The starting design was a nanobody set against a RICIN domain-containing protein from Campylobacter, gripping mainly through CDR2 and CDR3. All structures and binding effects here came from computation, not experiment.

Target: MPLAIINPRGSSLTVWALAEGNWVWGYTLDRSIDFGGARLWQVINLGGDIALIKNVRTGNCLHDEGRGVTHRTCNKNSKNQQWELFAMDNGAVMIRSTASNNCLRTEYGDIVQIDSVFSITMEQCTLEPNLDQQWIFIPAPIEASPLLGDK

Starting nanobody: QVQLVESGGGLVQPGGSLRLSCAASGFIFSDISIGWYRQAPGKQRELVARFPINARPYYADSVKGRFTISGDNAKNTVYLQMNSLKPEDTAVYYCNALDFSRPPSSGVPVYWGQGTQVTVSS

A model of the two together, with the target as the first chain:
Amino acid sequence: MPLAIINPRGSSLTVWALAEGNWVWGYTLDRSIDFGGARLWQVINLGGDIALIKNVRTGNCLHDEGRGVTHRTCNKNSKNQQWELFAMDNGAVMIRSTASNNCLRTEYGDIVQIDSVFSITMEQCTLEPNLDQQWIFIPAPIEASPLLGDK
Amino acid sequence: QVQLVESGGGLVQPGGSLRLSCAASGFIFSDISIGWYRQAPGKQRELVARFPINARPYYADSVKGRFTISGDNAKNTVYLQMNSLKPEDTAVYYCNALDFSRPPSSGVPVYWGQGTQVTVSS
């Protein structure tokens, strides 16, 4: 099932450059919609709370590069693509790399005159006070019909 | 070395048309997103349209239906076709490039052109 992976500050995990090995970035929710499947992910359970996170558009998997994340050919045996998902008591999920034990983080940085793009980095996991490492998995809104009104 | 060169600005009557060009050199064109911004005197710079190579173009509400952004990959150039121009479209128009080929640090690297003047008046 395709999911958007969204930080509560409004950063949606999004592939911009489609070739394998390119960096993955964040984008605002309203503008990321134009990316279609490149903003959508499939979480593939590997057992326990460990998963692959596969991009719908590219078919590549989220890969921990140390300073950030890329999308690379899926390899379920690579620790760099094995993500531990654990629920927080506020309903969010933290996403931890089994390779580095760091957590997926979105920068909500200084964007003067810049639209909507955020760095995605791997940082030491922290629970307080760091909403930048908390994520929500949401069904793809572009692929849903409106409940009310005309399109 | 990277370079953005805008062209195509000028003076036009209300209801008229102009086509702006943003030629990008020194970039991997598939790894950048080119946007057009405008800044009127005394106003903040605002995003008008963005050409994302891998997504549908973005338009500000104030220009939807009148402006069209497009790209020519062979020439590494992005165009802004501006139709039904109004006096409130008068501004310096800038293109920028967001370079997604770079490793993440603090934001995506941004490069700006020098700007081109668009004046809409009788």

Numbering is sequential along each chain, with no antibody scheme. In CDR2, R50 formed a salt bridge with target D115, N54 hydrogen-bonded to the backbone of target W16, and A55 and Y58 leaned on helical target residues R31, D34 and F35. CDR3 laid F100, P103, P104 and V108 across the target's tryptophans W16, W23 and W25. Each design was compared with the best so far, the template.

## Design 1: D31L

The D31L variant was predicted to gain affinity and became the template. This CDR1 aspartate had only grazed target A17 and N22; leucine also brushed W16, and framework Y37 gained a hydrogen bond to the target's I114 backbone. A nonpolar group may suit this rim better than an unpaired charge, though the contacts were light.

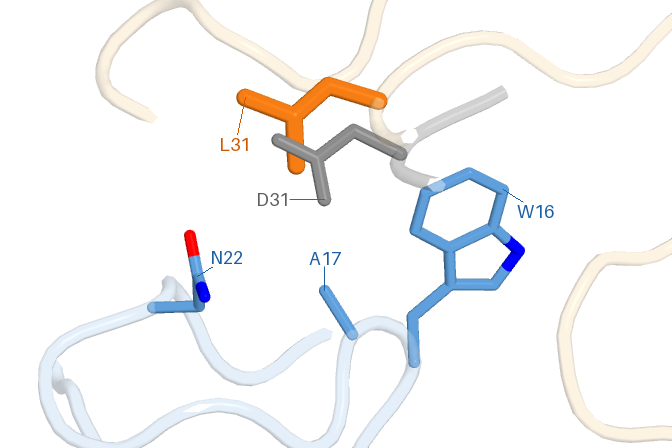
D31L beside target W16, A17 and N22, with the old side chain gray, the new one orange and target residues blue. Each close-up shows one of several predicted models, with close polar atoms joined by dashes; the text goes by what most predictions agree on, which may be fewer bonds.

## Design 2: L98I and P103F

For predicted binding, L98I with P103F was harmful. Both lie in CDR3. Isoleucine kept leucine's contacts with target I114 and D115, while phenylalanine kept W23 and R67 and added T121. The contacts did not explain the loss, though removing a proline may have loosened the loop.

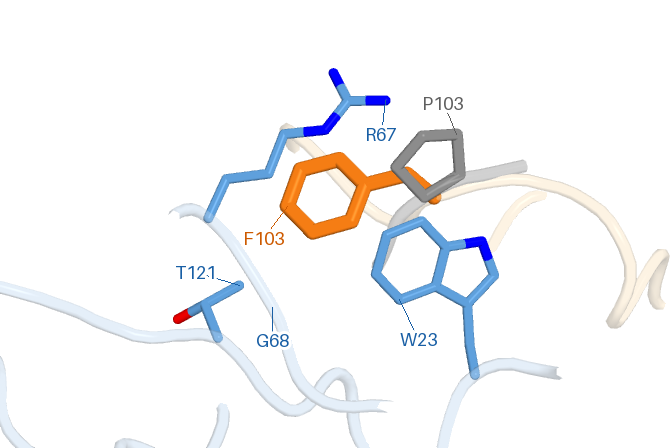
P103F with target W23, R67, G68 and T121.

## Design 3: L31I

Under L31I, computed affinity moved downward. Isoleucine grazed only target A17, giving up W16 and N22, and the binder's Y37 hydrogen bond disappeared. Being equally greasy but branched nearer the backbone, it suggested that shape mattered here.

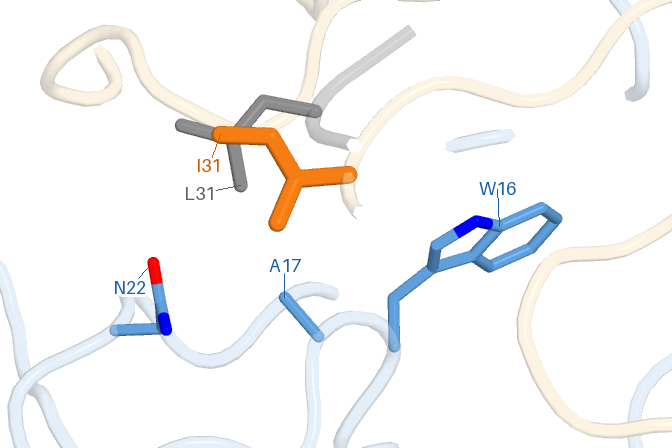
L31I with target W16, A17 and N22.

## Design 4: Y58K and L98E

The Y58K and L98E variant lost affinity in the model. Tyrosine had rested against target R31, whereas lysine only skimmed it, D30 and D34. Glutamate hydrogen-bonded to the target's D115 backbone, but left I114 and brought its negative charge close to D115's own. Either swap could have been responsible.

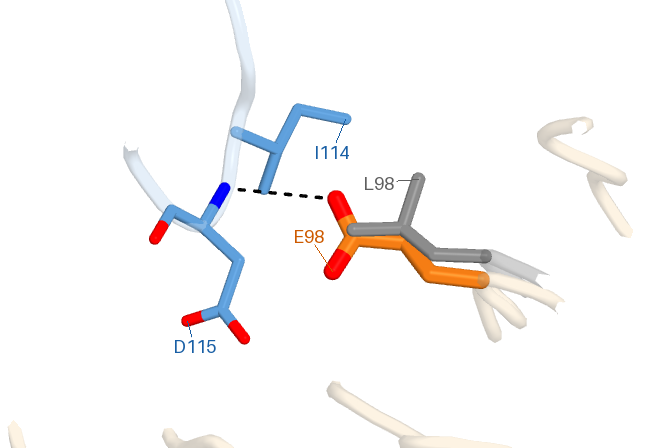
L98E with target I114 and D115.

## Design 5: L31F

For modelled binding, L31F was inconsequential, so leucine stayed. The ring settled against target N22 but left W16 and A17, and binder I53 lost its packing against W16. The trade apparently came out even.

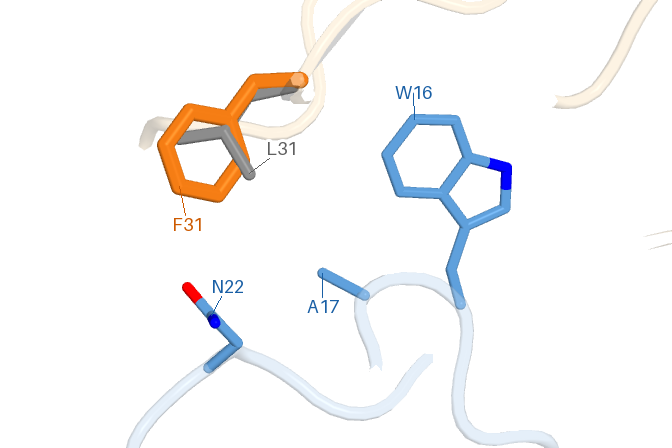
L31F with target W16, A17 and N22.

## Design 6: L31Y

With L31Y, predicted affinity fell. Tyrosine lightly touched target W16 and N22 and lost A17. Since phenylalanine had been tolerated, the added hydroxyl was the likely liability, perhaps a polar group left without a partner.

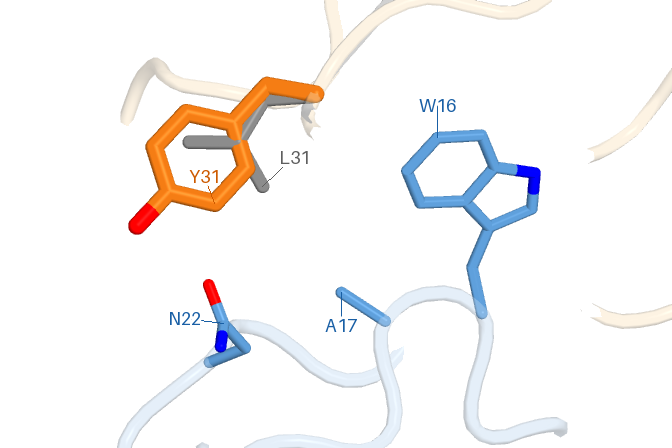
L31Y with target W16, A17 and N22.

## Design 7: L31D and R56K

The variant carrying L31D and R56K was expected to bind more weakly. The restored aspartate grazed only target W16. In CDR2, R56 had made a salt bridge with target D34 and backbone hydrogen bonds to R31 and D34; lysine merely skimmed D34. Design 1 had already favored leucine over aspartate, so lysine's share of the loss was unclear.

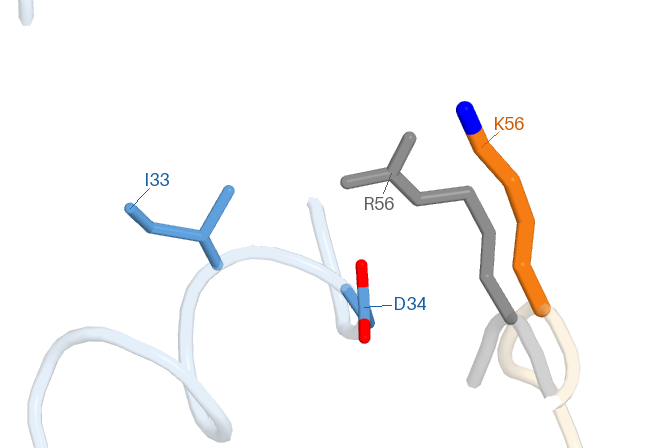
R56K with target I33 and D34.

## Design 8: P52D and A55P

Together, P52D and A55P benefited predicted binding, and both entered the template. P52 had scarcely reached target R31; aspartate formed a salt bridge with it, and both hydrogen-bonded to and lay against W16. P55 kept alanine's contacts with target D34 and F35 and may have stiffened CDR2. The binder's Y37 hydrogen bond was lost despite the gain. The new charge pair was an attractive explanation, but neither swap was tried alone.

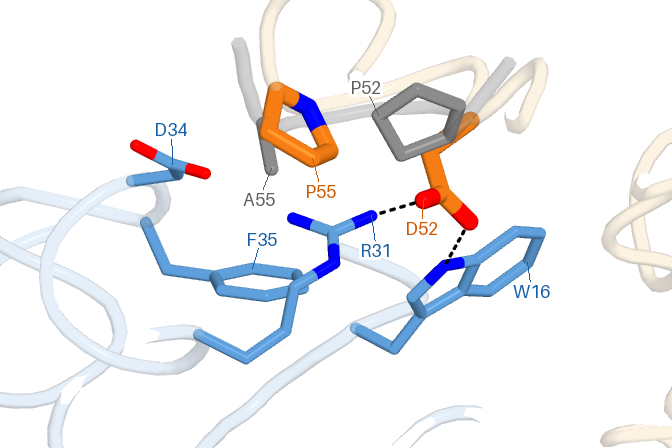
P52D and A55P with target W16, R31, D34 and F35.

## Design 9: P55H

Under P55H, computed affinity dropped sharply. Histidine left target D34 and F35 and only brushed W16. The pose shifted, and binder D52 lost its hold on W16. With alanine and proline both accommodated, the ring was probably too bulky for this spot against the helix.

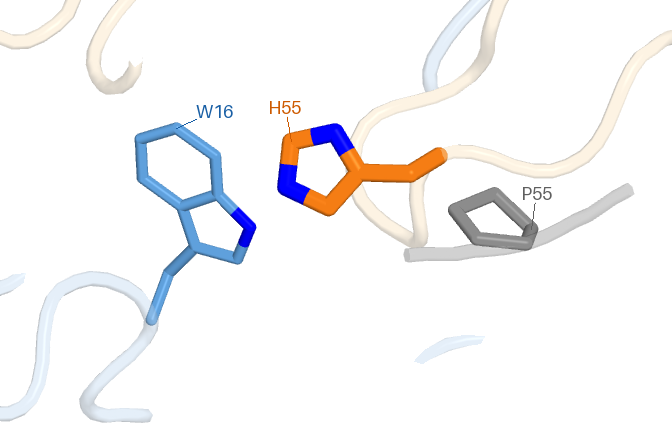
P55H near target W16, with the old binder laid onto the new pose.

## Design 10: I53R and V108A

The I53R and V108A variant gained predicted affinity and became the template. I53 had grazed target W16, while V108 had lain against W25, V117 and F118 and made a backbone hydrogen bond to S119. Neither replacement held a steady contact. Elsewhere, binder N54 gained a hydrogen bond to the target's V15 backbone and contact with F35, and R56 gained a salt bridge with D34. The benefit may have been indirect, through a better-seated CDR2, and could not be assigned to either swap.

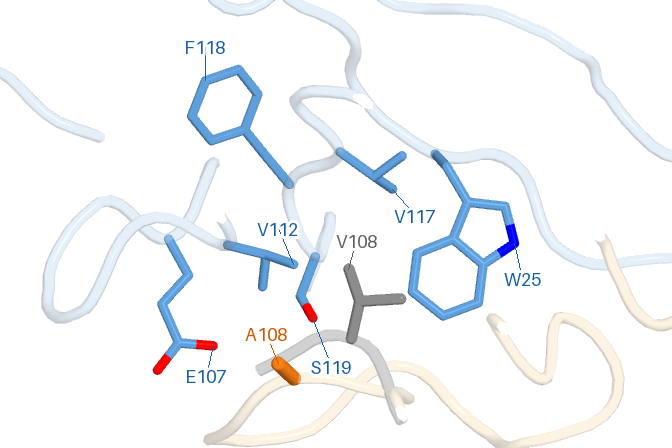
V108A with target W25, E107, V112, V117, F118 and S119.

## Design 11: R50L and R56K

For modelled binding, R50L with R56K was very harmful. Both arginines lost their salt bridges, to target D115 and D34 respectively. Leucine only skimmed target R31, I114 and S116, and lysine made just a backbone hydrogen bond to R31. Binder S33 and D52 also lost their packing against W16. Lysine kept the charge, but apparently could not reproduce arginine's reach.

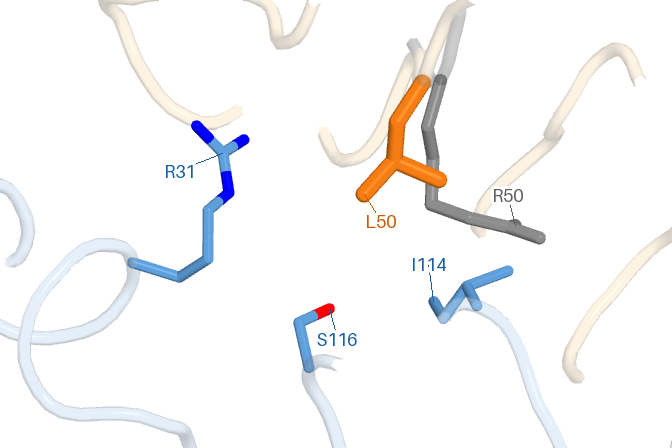
R50L with target R31, I114 and S116, the old binder laid onto the new pose.

## Design 12: S30R and R50Y

With S30R and R50Y, expected affinity fell steeply. In CDR1, arginine grazed target W16 much as serine had. Tyrosine gave up the D115 salt bridge and only brushed target R31. That bridge was the loss shared with design 11, implicating R50, though it was never swapped alone.

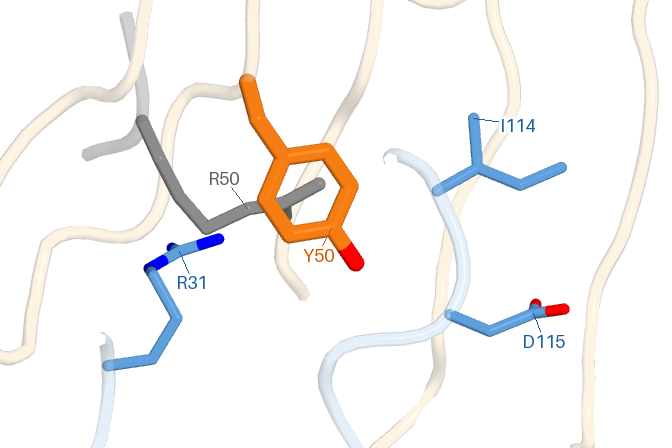
R50Y with target R31, I114 and D115.

## Design 13: S106L

The S106L variant was predicted to lose affinity. This CDR3 serine had lightly touched target E107; leucine brushed R67 instead, and binder P104 gained a backbone hydrogen bond to S119. These contacts explained little, but a greasy side chain may have been ill suited to such charged surroundings.

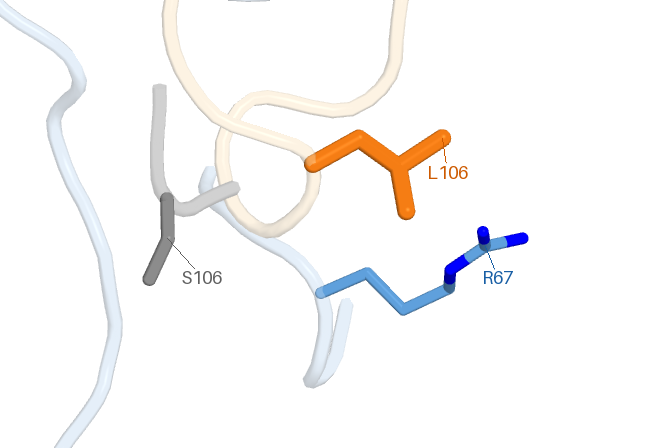
S106L near target R67, with the old binder laid onto the new pose.

## Design 14: D99R and S106P

D99R with S106P badly hurt predicted binding. Beforehand, D99 had no steady target contact and S106 only grazed target E107. The variant could not be placed with confidence, so its contacts were unreadable. Reversing a charge or constraining the backbone might have disturbed the shape of CDR3.

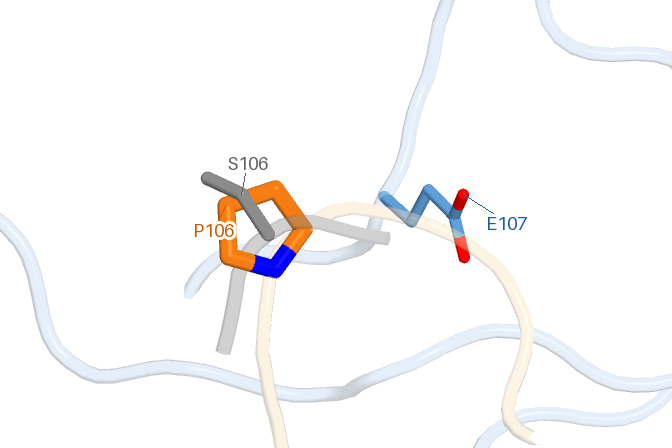
S106P with target E107.

## Design 15: L31R and N54S

Under L31R and N54S, computed affinity moved far downward. Arginine only brushed target W16 and N22. N54 had hydrogen-bonded to the target's V15 and W16 backbones and to R57 while nestling against L18 and F35; serine retained just a light touch on F35. It was probably too short to span that network, although the new charge at binder position 31 may also have cost something.

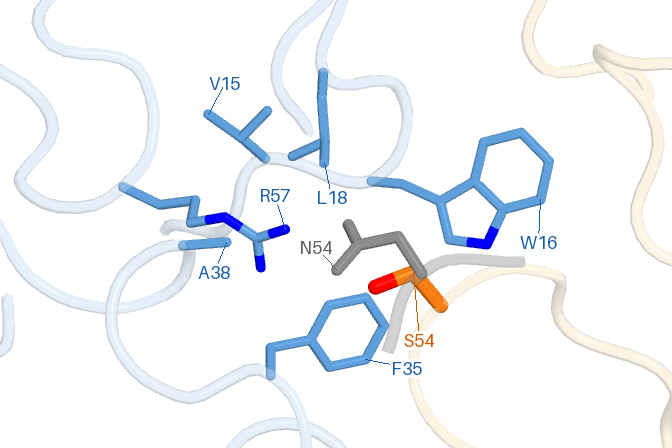
N54S with target V15, W16, L18, F35, A38 and R57.

## What the predictions favor

Design 10 was the best overall, carrying D31L, P52D, I53R, A55P and V108A. It was predicted to bind far better than the start, with a confidently modelled interface.

Final nanobody: QVQLVESGGGLVQPGGSLRLSCAASGFIFSLISIGWYRQAPGKQRELVARFDRNPRPYYADSVKGRFTISGDNAKNTVYLQMNSLKPEDTAVYYCNALDFSRPPSSGAPVYWGQGTQVTVSS

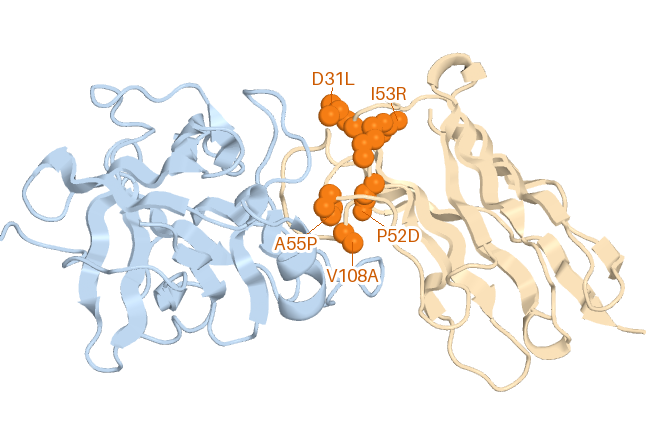
The whole final complex, target pale blue and binder pale orange, with side chains that differ from the start as orange spheres.

The predictions favored a CDR2 matched to the target's charges: arginines at 50 and 56 for target D115 and D34, and aspartate at 52 for R31 and W16. They also favored asparagine at 54 for its hydrogen bonds, a compact residue at 55 and tyrosine at 58, although much of this evidence came from paired swaps.

Nonpolar surfaces carried most of the rest. Binder F100, P103, P104 and P109 covered the target's tryptophans, while Y37, L98, V110 and W112 gathered around target I114. Leucine or phenylalanine suited binder position 31, and serine was the best tried at 106.

The predictions argued against bulk at binder position 55, a polar or beta-branched residue at 31, an acid at 98 beside target D115, and giving up the CDR2 salt bridges. More contacts did not reliably mean better predicted binding, and even lightly engaged CDR3 positions were risky to change.